Target, a colicin E3-like ribonuclease domain-containing protein: MYKKDPEVQSHGHKQPPKFLPGFPDAKVVRGKTPYPGGKRKRWEMPDGKFLEWDYMHGEVEMYNKNGNHLGAFDPNKGEKVKNAKKDRNIKKYL

Starting nanobody binder, numbered sequentially along the chain: QVQLVESGGGLVQVGGSLRLSCVVSGSIFSESVVGWYRQAPGKRREMVADIFSDDVLDYAGSVKGRFTISRDNAKKTSYLQMNNVKPEDTGVYYCRLFYRGTYWGQGTQVTVSS

Modelled complex:
């Protein structure tokens, strides 16, 4: 189990919710993307897209089935809050 | 209440072009992901293209370079321009709106003939 340093905790560490009201059809799947607290919580959408929890901002990062970044979304409203970053991807962790 | 109405389907010859339209009623269009999905007989419905509120695009590999999705937020309308169509593009095309769940239109038939 990865142990978190006190300094990292001072930067905010938002726990993933049990349910995503903005994404009611998302299913929890095995996390694969590393972060200081272990593996990011991951959901898979019926259309093959993935969501990963952003522990810093309390948002979900969306990726297409090929791992390319599609933006950050509010987990409750299901609305985009940050633009896609073309160089961000999870291809290594599919 | 959200309603989606597709139009523009029909018969098209191999190598030809067709433009589908989807008009969305309701206040959530500009914040939503709008997409086109298709289903051939005996097959699962599959994603063709999605366009996000910031105009980020995601295409199925089989249509990339041939199809173009676009949106007009003022008209609450999405378009799918289908160019260089192939027989495997035959199917019912559904407009999809994603905003806190999924909304589907009734679909429009596209038939590619030789």
């Amino acid at each position: 189990m990865y142990k978190k340093d006190p300094e990292v905790q001072s930067h905010g560490h938002k726990q993933p919710p049990k349910f995503l009201p903005g994404f009611p059809d998302a299913k929890v799947v095995r996390g694969k993307t590393p972060y200081p607290g272990g593996k990011r919580k991951r959901w898979e959408m019926p259309d093959g897209k993935f969501l990963e929890w952003d522990y810093m901002h309390g948002e979900v990062e969306m990726y297409n089935k090929n791992g390319n970044h599609l933006g950050a979304f509010d987990p409750n409203k299901g609305e985009k809050v940050k633009n896609a970053k073309k160089d961000r991807n999870i291809k290594k962790y599919l | 209440q959200v309603q989606l109405v597709e139009s523009g389907g029909g018969l098209v010859q191999v190598g030809g072009s067709l433009r589908l339209s989807c008009v969305v009623s309701g206040s959530i269009f500009s914040e939503s992901v709008v997409g086109w999905y298709r289903q051939a007989p005996g097959k699962r419905r599959e994603m063709v293209a999605d366009i996000f509120s910031d105009d980020v695009l995601d295409y199925a590999g089989s249509v990339k370079g041939r199809f173009t999705i676009s949106r007009d937020n003022a008209k609450k309308t999405s378009y799918l321009q289908m160019n260089n169509v192939k027989p495997e593009d035959t199917g019912v095309y559904y407009c999809r709106l994603f905003y806190r769940g999924t909304y589907w239109g009734q679909g429009t038939q596209v038939t590619v003939s030789s």

All structures and binding effects described here are predicted by computation, and none has been measured.

## Mutant 1: p.Val56Phe

Val56, in the binder's CDR2, rests against target Ala84. Replacing it with phenylalanine is predicted to be severely damaging, and the starting design remains the current lead. The mutant yields no reliable pose, so its contacts cannot be read. A rigid aromatic ring may be too bulky for the space that valine occupies.

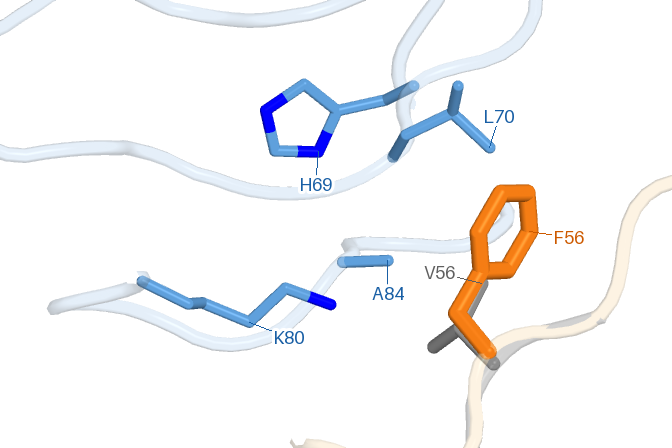
p.Val56Phe overlaid on the earlier pose, with the old side chain in gray, the new one in orange and target His69, Leu70, Lys80 and Ala84 in blue. Throughout, dashed lines are the polar contacts of just the one model drawn; the text goes by what most predictions agree on, which may be fewer bonds.

## Mutant 2: p.Glu31Leu

Glu31 in CDR1 lies against target Glu79, bringing two negative charges together. The leucine mutant outperforms the starting design in silico by a wide margin and becomes the current lead. Leu31 still touches that glutamate, while binder Phe52 loses contact with target Lys80. The gain probably comes from removing the repulsion while keeping a side chain large enough to pack.

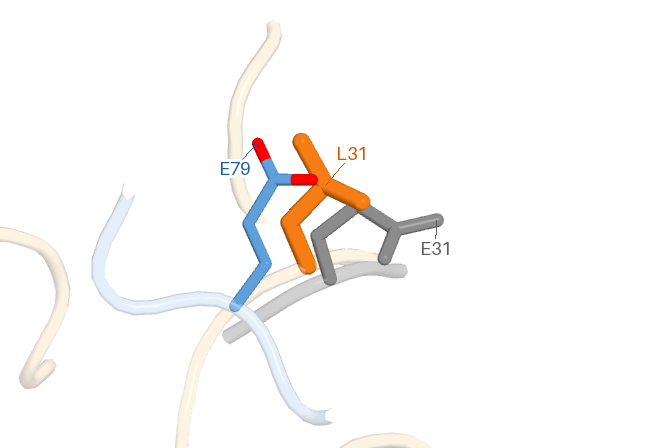
p.Glu31Leu beside target Glu79.

## Mutant 3: p.Tyr99Leu

Tyr99 in CDR3 both packs against target Glu79 and hydrogen-bonds to it. With leucine here, the design underperforms badly in silico, and the mutation is dropped. Leu99 keeps the packing, but its side chain cannot donate a hydrogen bond. This suggests that nonpolar contact alone is insufficient at this position.

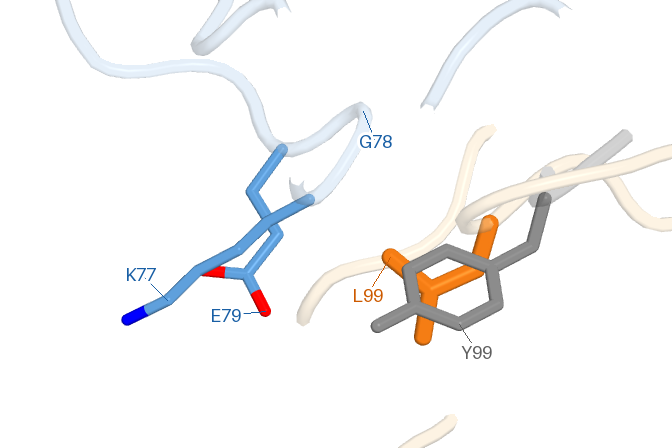
p.Tyr99Leu with target Lys77, Gly78 and Glu79.

## Mutant 4: p.Phe98Leu

Phe98 in CDR3 sits on the hydrophobic target residues Phe23 and Met45. Leucine is predicted to be advantageous and joins Leu31 in the current lead. Leu98 retains only the Met45 contact, but others appear nearby: binder Val33 meets target Phe73, binder Tyr37 hydrogen-bonds to target Lys49, and binder Arg96 packs against target Asp47. Binder Asp50 is also no longer close to the like charge of that aspartate, although binder Asp58 stops packing against target Asn64. The smaller side chain may let the surrounding surfaces settle together more closely.

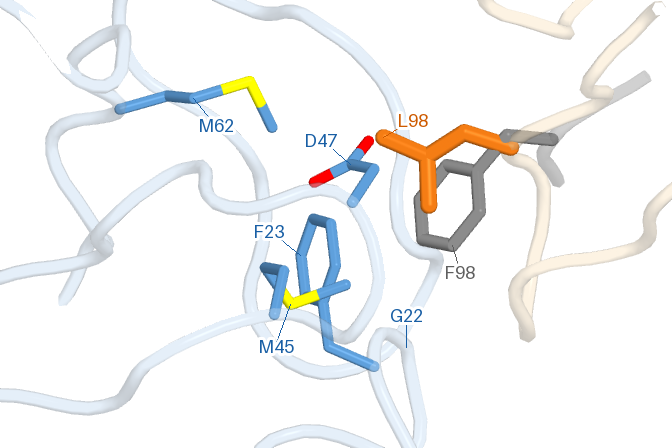
p.Phe98Leu among target Gly22, Phe23, Met45, Asp47 and Met62.

## Mutant 5: p.Val33Glu

In the current lead, Val33 of CDR1 touches target Phe73. Glutamate at this position is predicted to be highly damaging, so valine stays. Glu33 still reaches the same residue. The likely cost is placing a carboxylate, which prefers water, against a nonpolar ring.

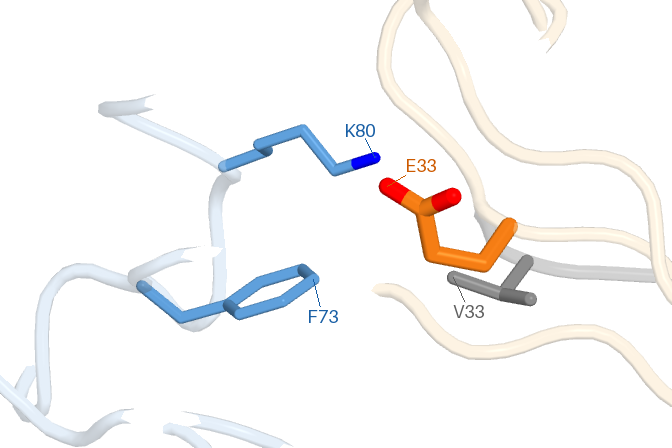
p.Val33Glu near target Phe73 and Lys80.

## Mutant 6: p.Leu98Ile

Leu98 in CDR3, which contacts target Met45, is exchanged for its isomer. The mutant greatly underperforms the current lead in silico and is set aside. No dependable binding mode emerges. Since size and hydrophobicity hardly change, shape is the probable cause: isoleucine branches next to the backbone, whereas leucine and phenylalanine both branch one carbon farther out.

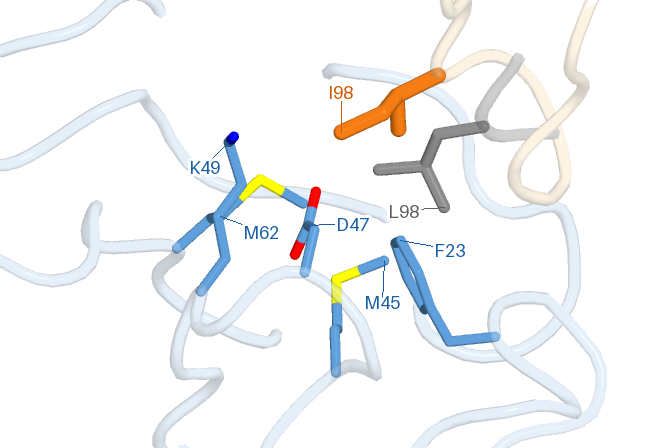
p.Leu98Ile with target Phe23, Met45, Asp47, Lys49 and Met62.

## Mutant 7: p.Thr102Asn

Thr102 in CDR3 hydrogen-bonds to target Asp25 through both backbone and side chain, and leans on target Pro46. Asparagine is predicted to be damaging, and the current lead stands. Asn102 only grazes those two residues. Binder Arg96 and Trp104 stop packing against target Asp47, which gains a hydrogen bond from binder Tyr37 but again lies near the negative charge of binder Asp50. Binder Asp58 regains its packing with target Asn64. Although polar, asparagine seems to lack the geometry needed to reproduce threonine's hydrogen bonds.

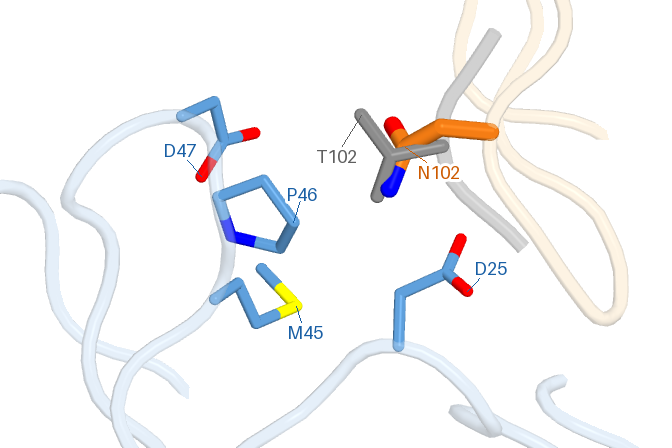
p.Thr102Asn beside target Asp25, Met45, Pro46 and Asp47.

## Mutant 8: p.Thr102Gly

This mutation removes the side chain with which binder Thr102 engages target Asp25 and Pro46. In silico, the mutant underperforms by a large margin, and threonine is kept. The nanobody can no longer be placed on the target with confidence. Glycine offers neither hydroxyl nor methyl group, and its flexibility may also unsettle the backbone hydrogen bond.

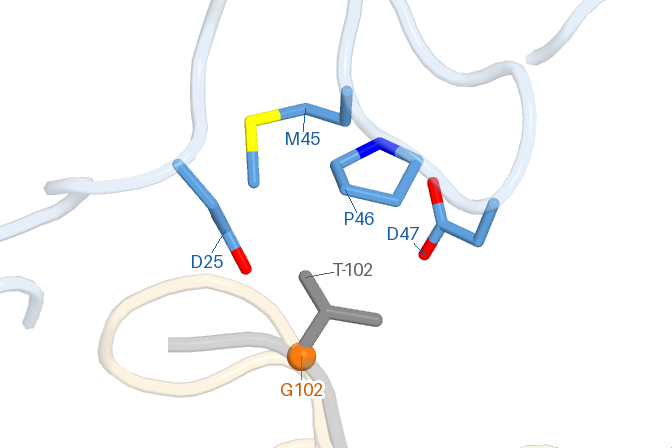
p.Thr102Gly laid onto the earlier pose, with target Asp25, Met45, Pro46 and Asp47.

## Mutant 9: p.Ser53Asp

Ser53 in CDR2 makes only glancing contact with target Lys80. Aspartate is predicted to be strongly damaging and is not carried forward. Despite the nearby lysine, Asp53 finds no stable partner on the target. Binder Phe52 loses target Leu70 and Phe73, and binder Asp54 stops packing against target Lys80, while binder Leu57 picks up target Leu70. An extra negative charge in an already acidic loop may shift CDR2 out of position.

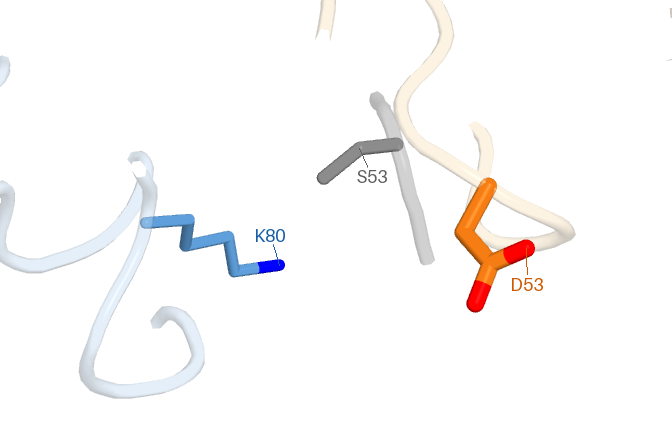
p.Ser53Asp and target Lys80.

## Mutant 10: p.Tyr99Met

Methionine replaces the CDR3 tyrosine that lies against target Glu79 and hydrogen-bonds to it. The result heavily underperforms the current lead in silico and is discarded. Met99 preserves the contact without the hydrogen bond. Elsewhere, binder Val33 leaves target Phe73, and binder Tyr37 switches its hydrogen bond from target Lys49 to Asp47. That aspartate loses its packing with binder Arg96 and comes near binder Asp50. A flexible thioether apparently cannot stand in for a rigid ring tipped with a hydroxyl.

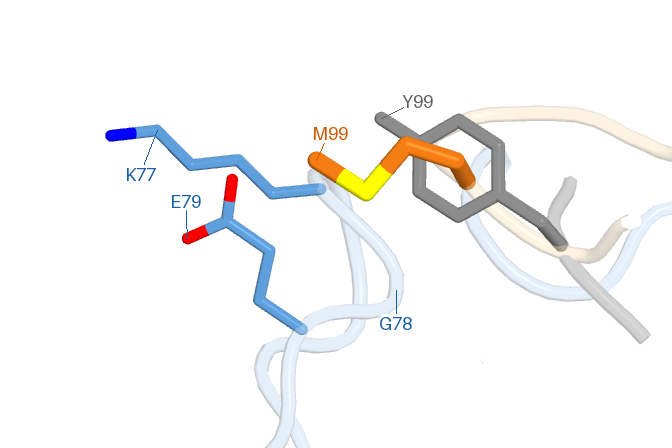
p.Tyr99Met next to target Lys77, Gly78 and Glu79.

## Mutant 11: p.Thr102Glu

Binder Thr102, the CDR3 partner of target Asp25 and Pro46, becomes glutamate. The change is predicted to be very damaging, leaving the current lead in place. The modelled complex is too uncertain to interpret, but a longer, negatively charged side chain would plausibly repel the aspartate to which threonine hydrogen-bonds.

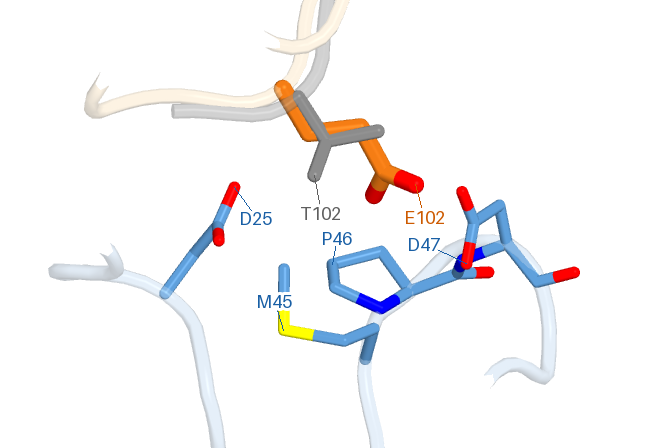
p.Thr102Glu superimposed on the earlier pose, near target Asp25, Met45, Pro46 and Asp47.

## Mutant 12: p.Val56Leu

In the current lead, Val56 of CDR2 merely brushes target Lys80. The leucine mutant outperforms that design in silico and takes over as the current lead, carrying Leu31 and Leu98 with it. Leu56 packs against target Leu70 and Ala84. Its extra carbon probably provides the reach to cover this nonpolar patch, without the rigid bulk of phenylalanine.

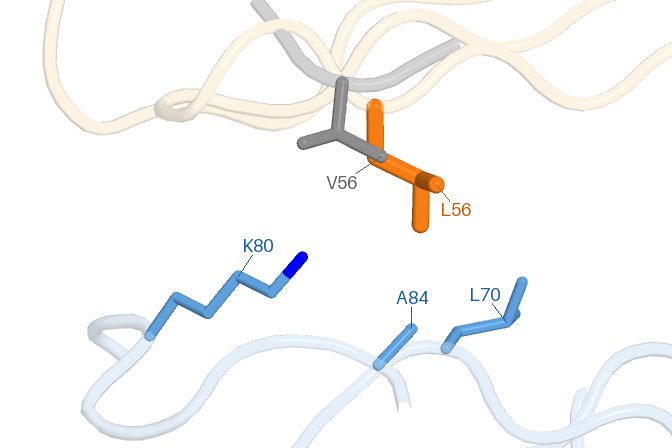
p.Val56Leu with target Leu70, Lys80 and Ala84.

## Mutant 13: p.Arg100Tyr

Arg100 in CDR3 lies along target Lys77 and hydrogen-bonds to its backbone. Tyrosine is predicted to be severely damaging, so arginine remains. Tyr100 keeps both interactions and even adds contact with target Gly22, but neighbouring binder Tyr99 loses its hydrogen bond and packing with target Glu79. That loss likely outweighs the local gain, in keeping with the sensitivity of position 99 to direct mutation.

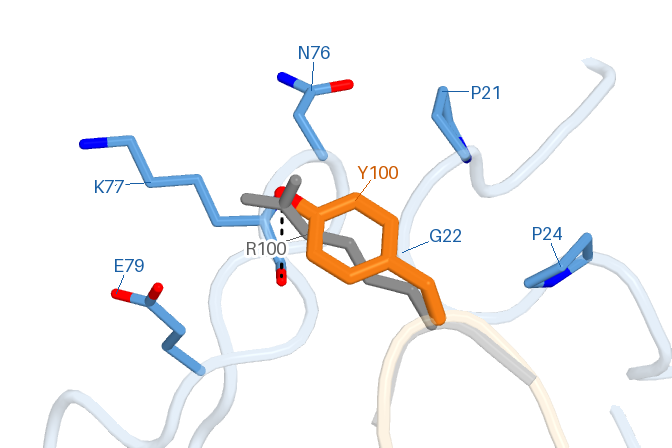
p.Arg100Tyr among target Pro21, Gly22, Pro24, Asn76, Lys77 and Glu79.

## Mutant 14: p.Arg96Lys

Arg96 in CDR3 packs against target Asp47 and forms a salt bridge with it, while sitting near the positive charge of target Lys49. Lysine is predicted to be tolerated, with essentially no change, and the current lead keeps arginine. Lys96 reproduces the same interactions, including the like-charge pairing. The positive charge therefore seems to matter more than the group that carries it.

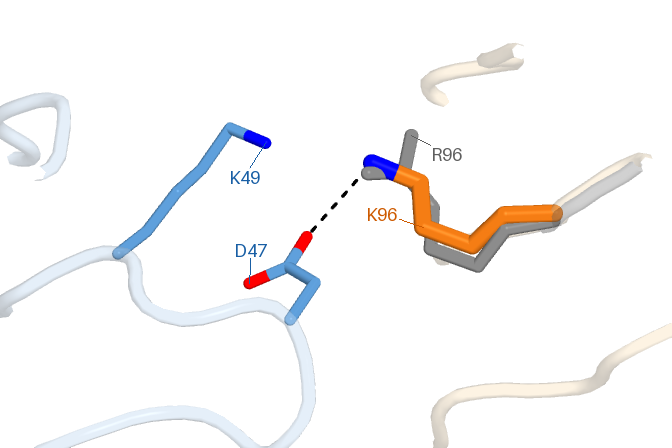
p.Arg96Lys beside target Asp47 and Lys49.

## Mutant 15: p.Phe52Asp

Phe52 in CDR2 covers a hydrophobic cluster of Met62, Leu70 and Phe73 on the target's strands. With aspartate in its place, the design underperforms drastically in silico and goes no further. No trustworthy pose is obtained. A short, charged side chain would be expected to leave the cluster poorly covered and to be costly to bury.

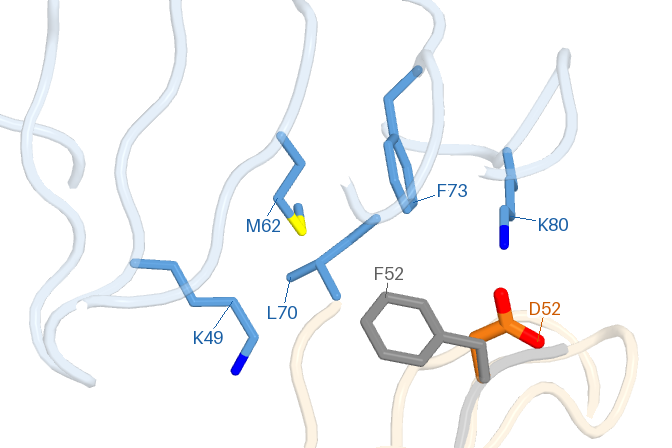
p.Phe52Asp overlaid on the earlier pose, with target Lys49, Met62, Leu70, Phe73 and Lys80.

## Mutant 16: p.Arg100Phe

Phenylalanine replaces the CDR3 arginine that contacts target Lys77 and bonds to its backbone. This mutation is predicted to be highly damaging, and the current lead is unchanged. The binding geometry is left unresolved. Phenylalanine has no side-chain donor, but tyrosine keeps the hydrogen bond and also fares poorly, so an aromatic ring may itself fit badly in this part of the loop.

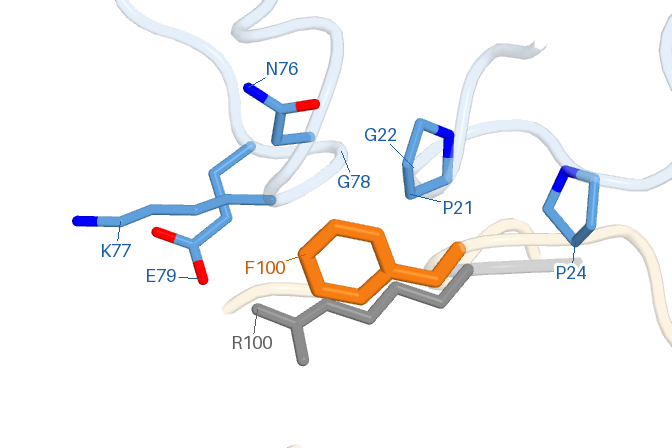
p.Arg100Phe laid onto the earlier pose, with target Pro21, Gly22, Pro24 and Asn76 through Glu79.

## Mutant 17: p.Asp54Thr

Asp54 in CDR2 rests against target Lys80 and forms a salt bridge with it. The threonine mutant underperforms the current lead sharply in silico, so aspartate is retained. No convincing arrangement of the complex is found. Loss of the charge pair is the simplest explanation, although a beta-branched residue might also distort the loop.

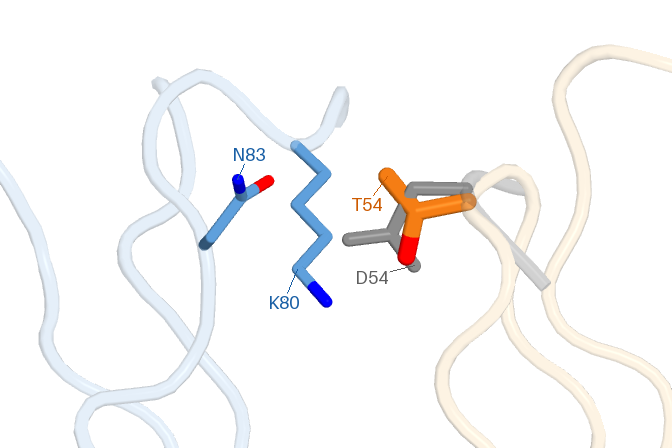
p.Asp54Thr superimposed on the earlier pose, near target Lys80 and Asn83.

## Mutant 18: p.Tyr99Lys

Binder Tyr99, which packs and hydrogen-bonds with target Glu79, gives way to a positively charged residue. Lysine is predicted to be strongly damaging and is not adopted. Lys99 does contact the glutamate and forms a salt bridge, but binder Leu56 loses target Ala84, and binder Arg100 loses its hydrogen bond to the backbone of target Lys77. Together with the leucine and methionine results, this suggests that tyrosine supplies a combination of shape and hydrogen bonding that complementary charge cannot replace.

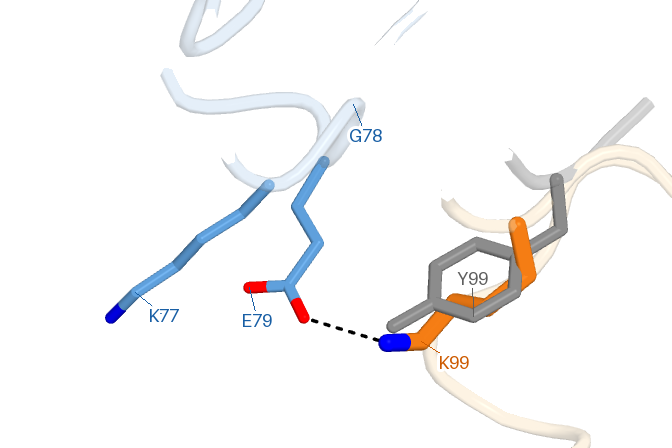
p.Tyr99Lys with target Lys77, Gly78 and Glu79.

## The final design and what the target favors

The best design is mutant 12, which carries p.Glu31Leu/p.Val56Leu/p.Phe98Leu. It far outperforms the starting nanobody in silico, and its interface is predicted with confidence.

Final sequence: QVQLVESGGGLVQVGGSLRLSCVVSGSIFSLSVVGWYRQAPGKRREMVADIFSDDLLDYAGSVKGRFTISRDNAKKTSYLQMNNVKPEDTGVYYCRLLYRGTYWGQGTQVTVSS

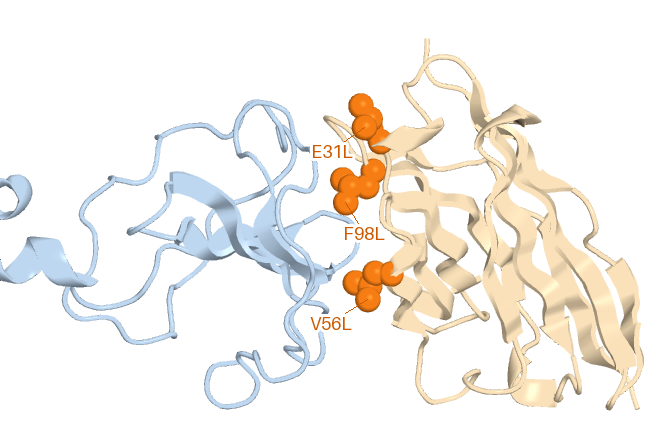
The whole final complex, with the target in pale blue, the binder in pale orange and the side chains that differ from the start as orange spheres.

The predictions favor a binder that covers the target's hydrophobic strand residues with closely fitting nonpolar side chains. Binder Phe52 lies over target Met62, Leu70 and Phe73, supported by binder Val33 on target Phe73 and binder Leu56 on target Leu70 and Ala84. Binder Leu98 covers target Met45. Shape matters as well as hydrophobicity: at both positions 56 and 98, leucine is preferred to phenylalanine and to the beta-branched residue compared with it.

Around this patch, the predictions favor specific polar partners. The binder does best with aspartate at 54 for target Lys80, tyrosine at 99 for target Glu79, arginine at 100 for the backbone of target Lys77, and threonine at 102 for target Asp25 and Pro46. Either arginine or lysine at 96 serves target Asp47, and uncharged leucine at 31 suits target Glu79 far better than glutamate does. Binder Tyr37 and Asp50 also engage target Lys49, binder Asp58 bonds to target Asn64, and binder Trp104 touches target Asp47, though no mutation tests these positions.

The predictions disfavor acidic residues facing the target's carboxylates (binder positions 31 and 102), against its hydrophobic patch (33 and 52), or added to CDR2 at 53. They also argue against phenylalanine or tyrosine at 100 and against trading Tyr99 for a nonaromatic side chain. A new contact or salt bridge is not enough to improve predicted binding when it comes at the expense of important interactions elsewhere in the interface.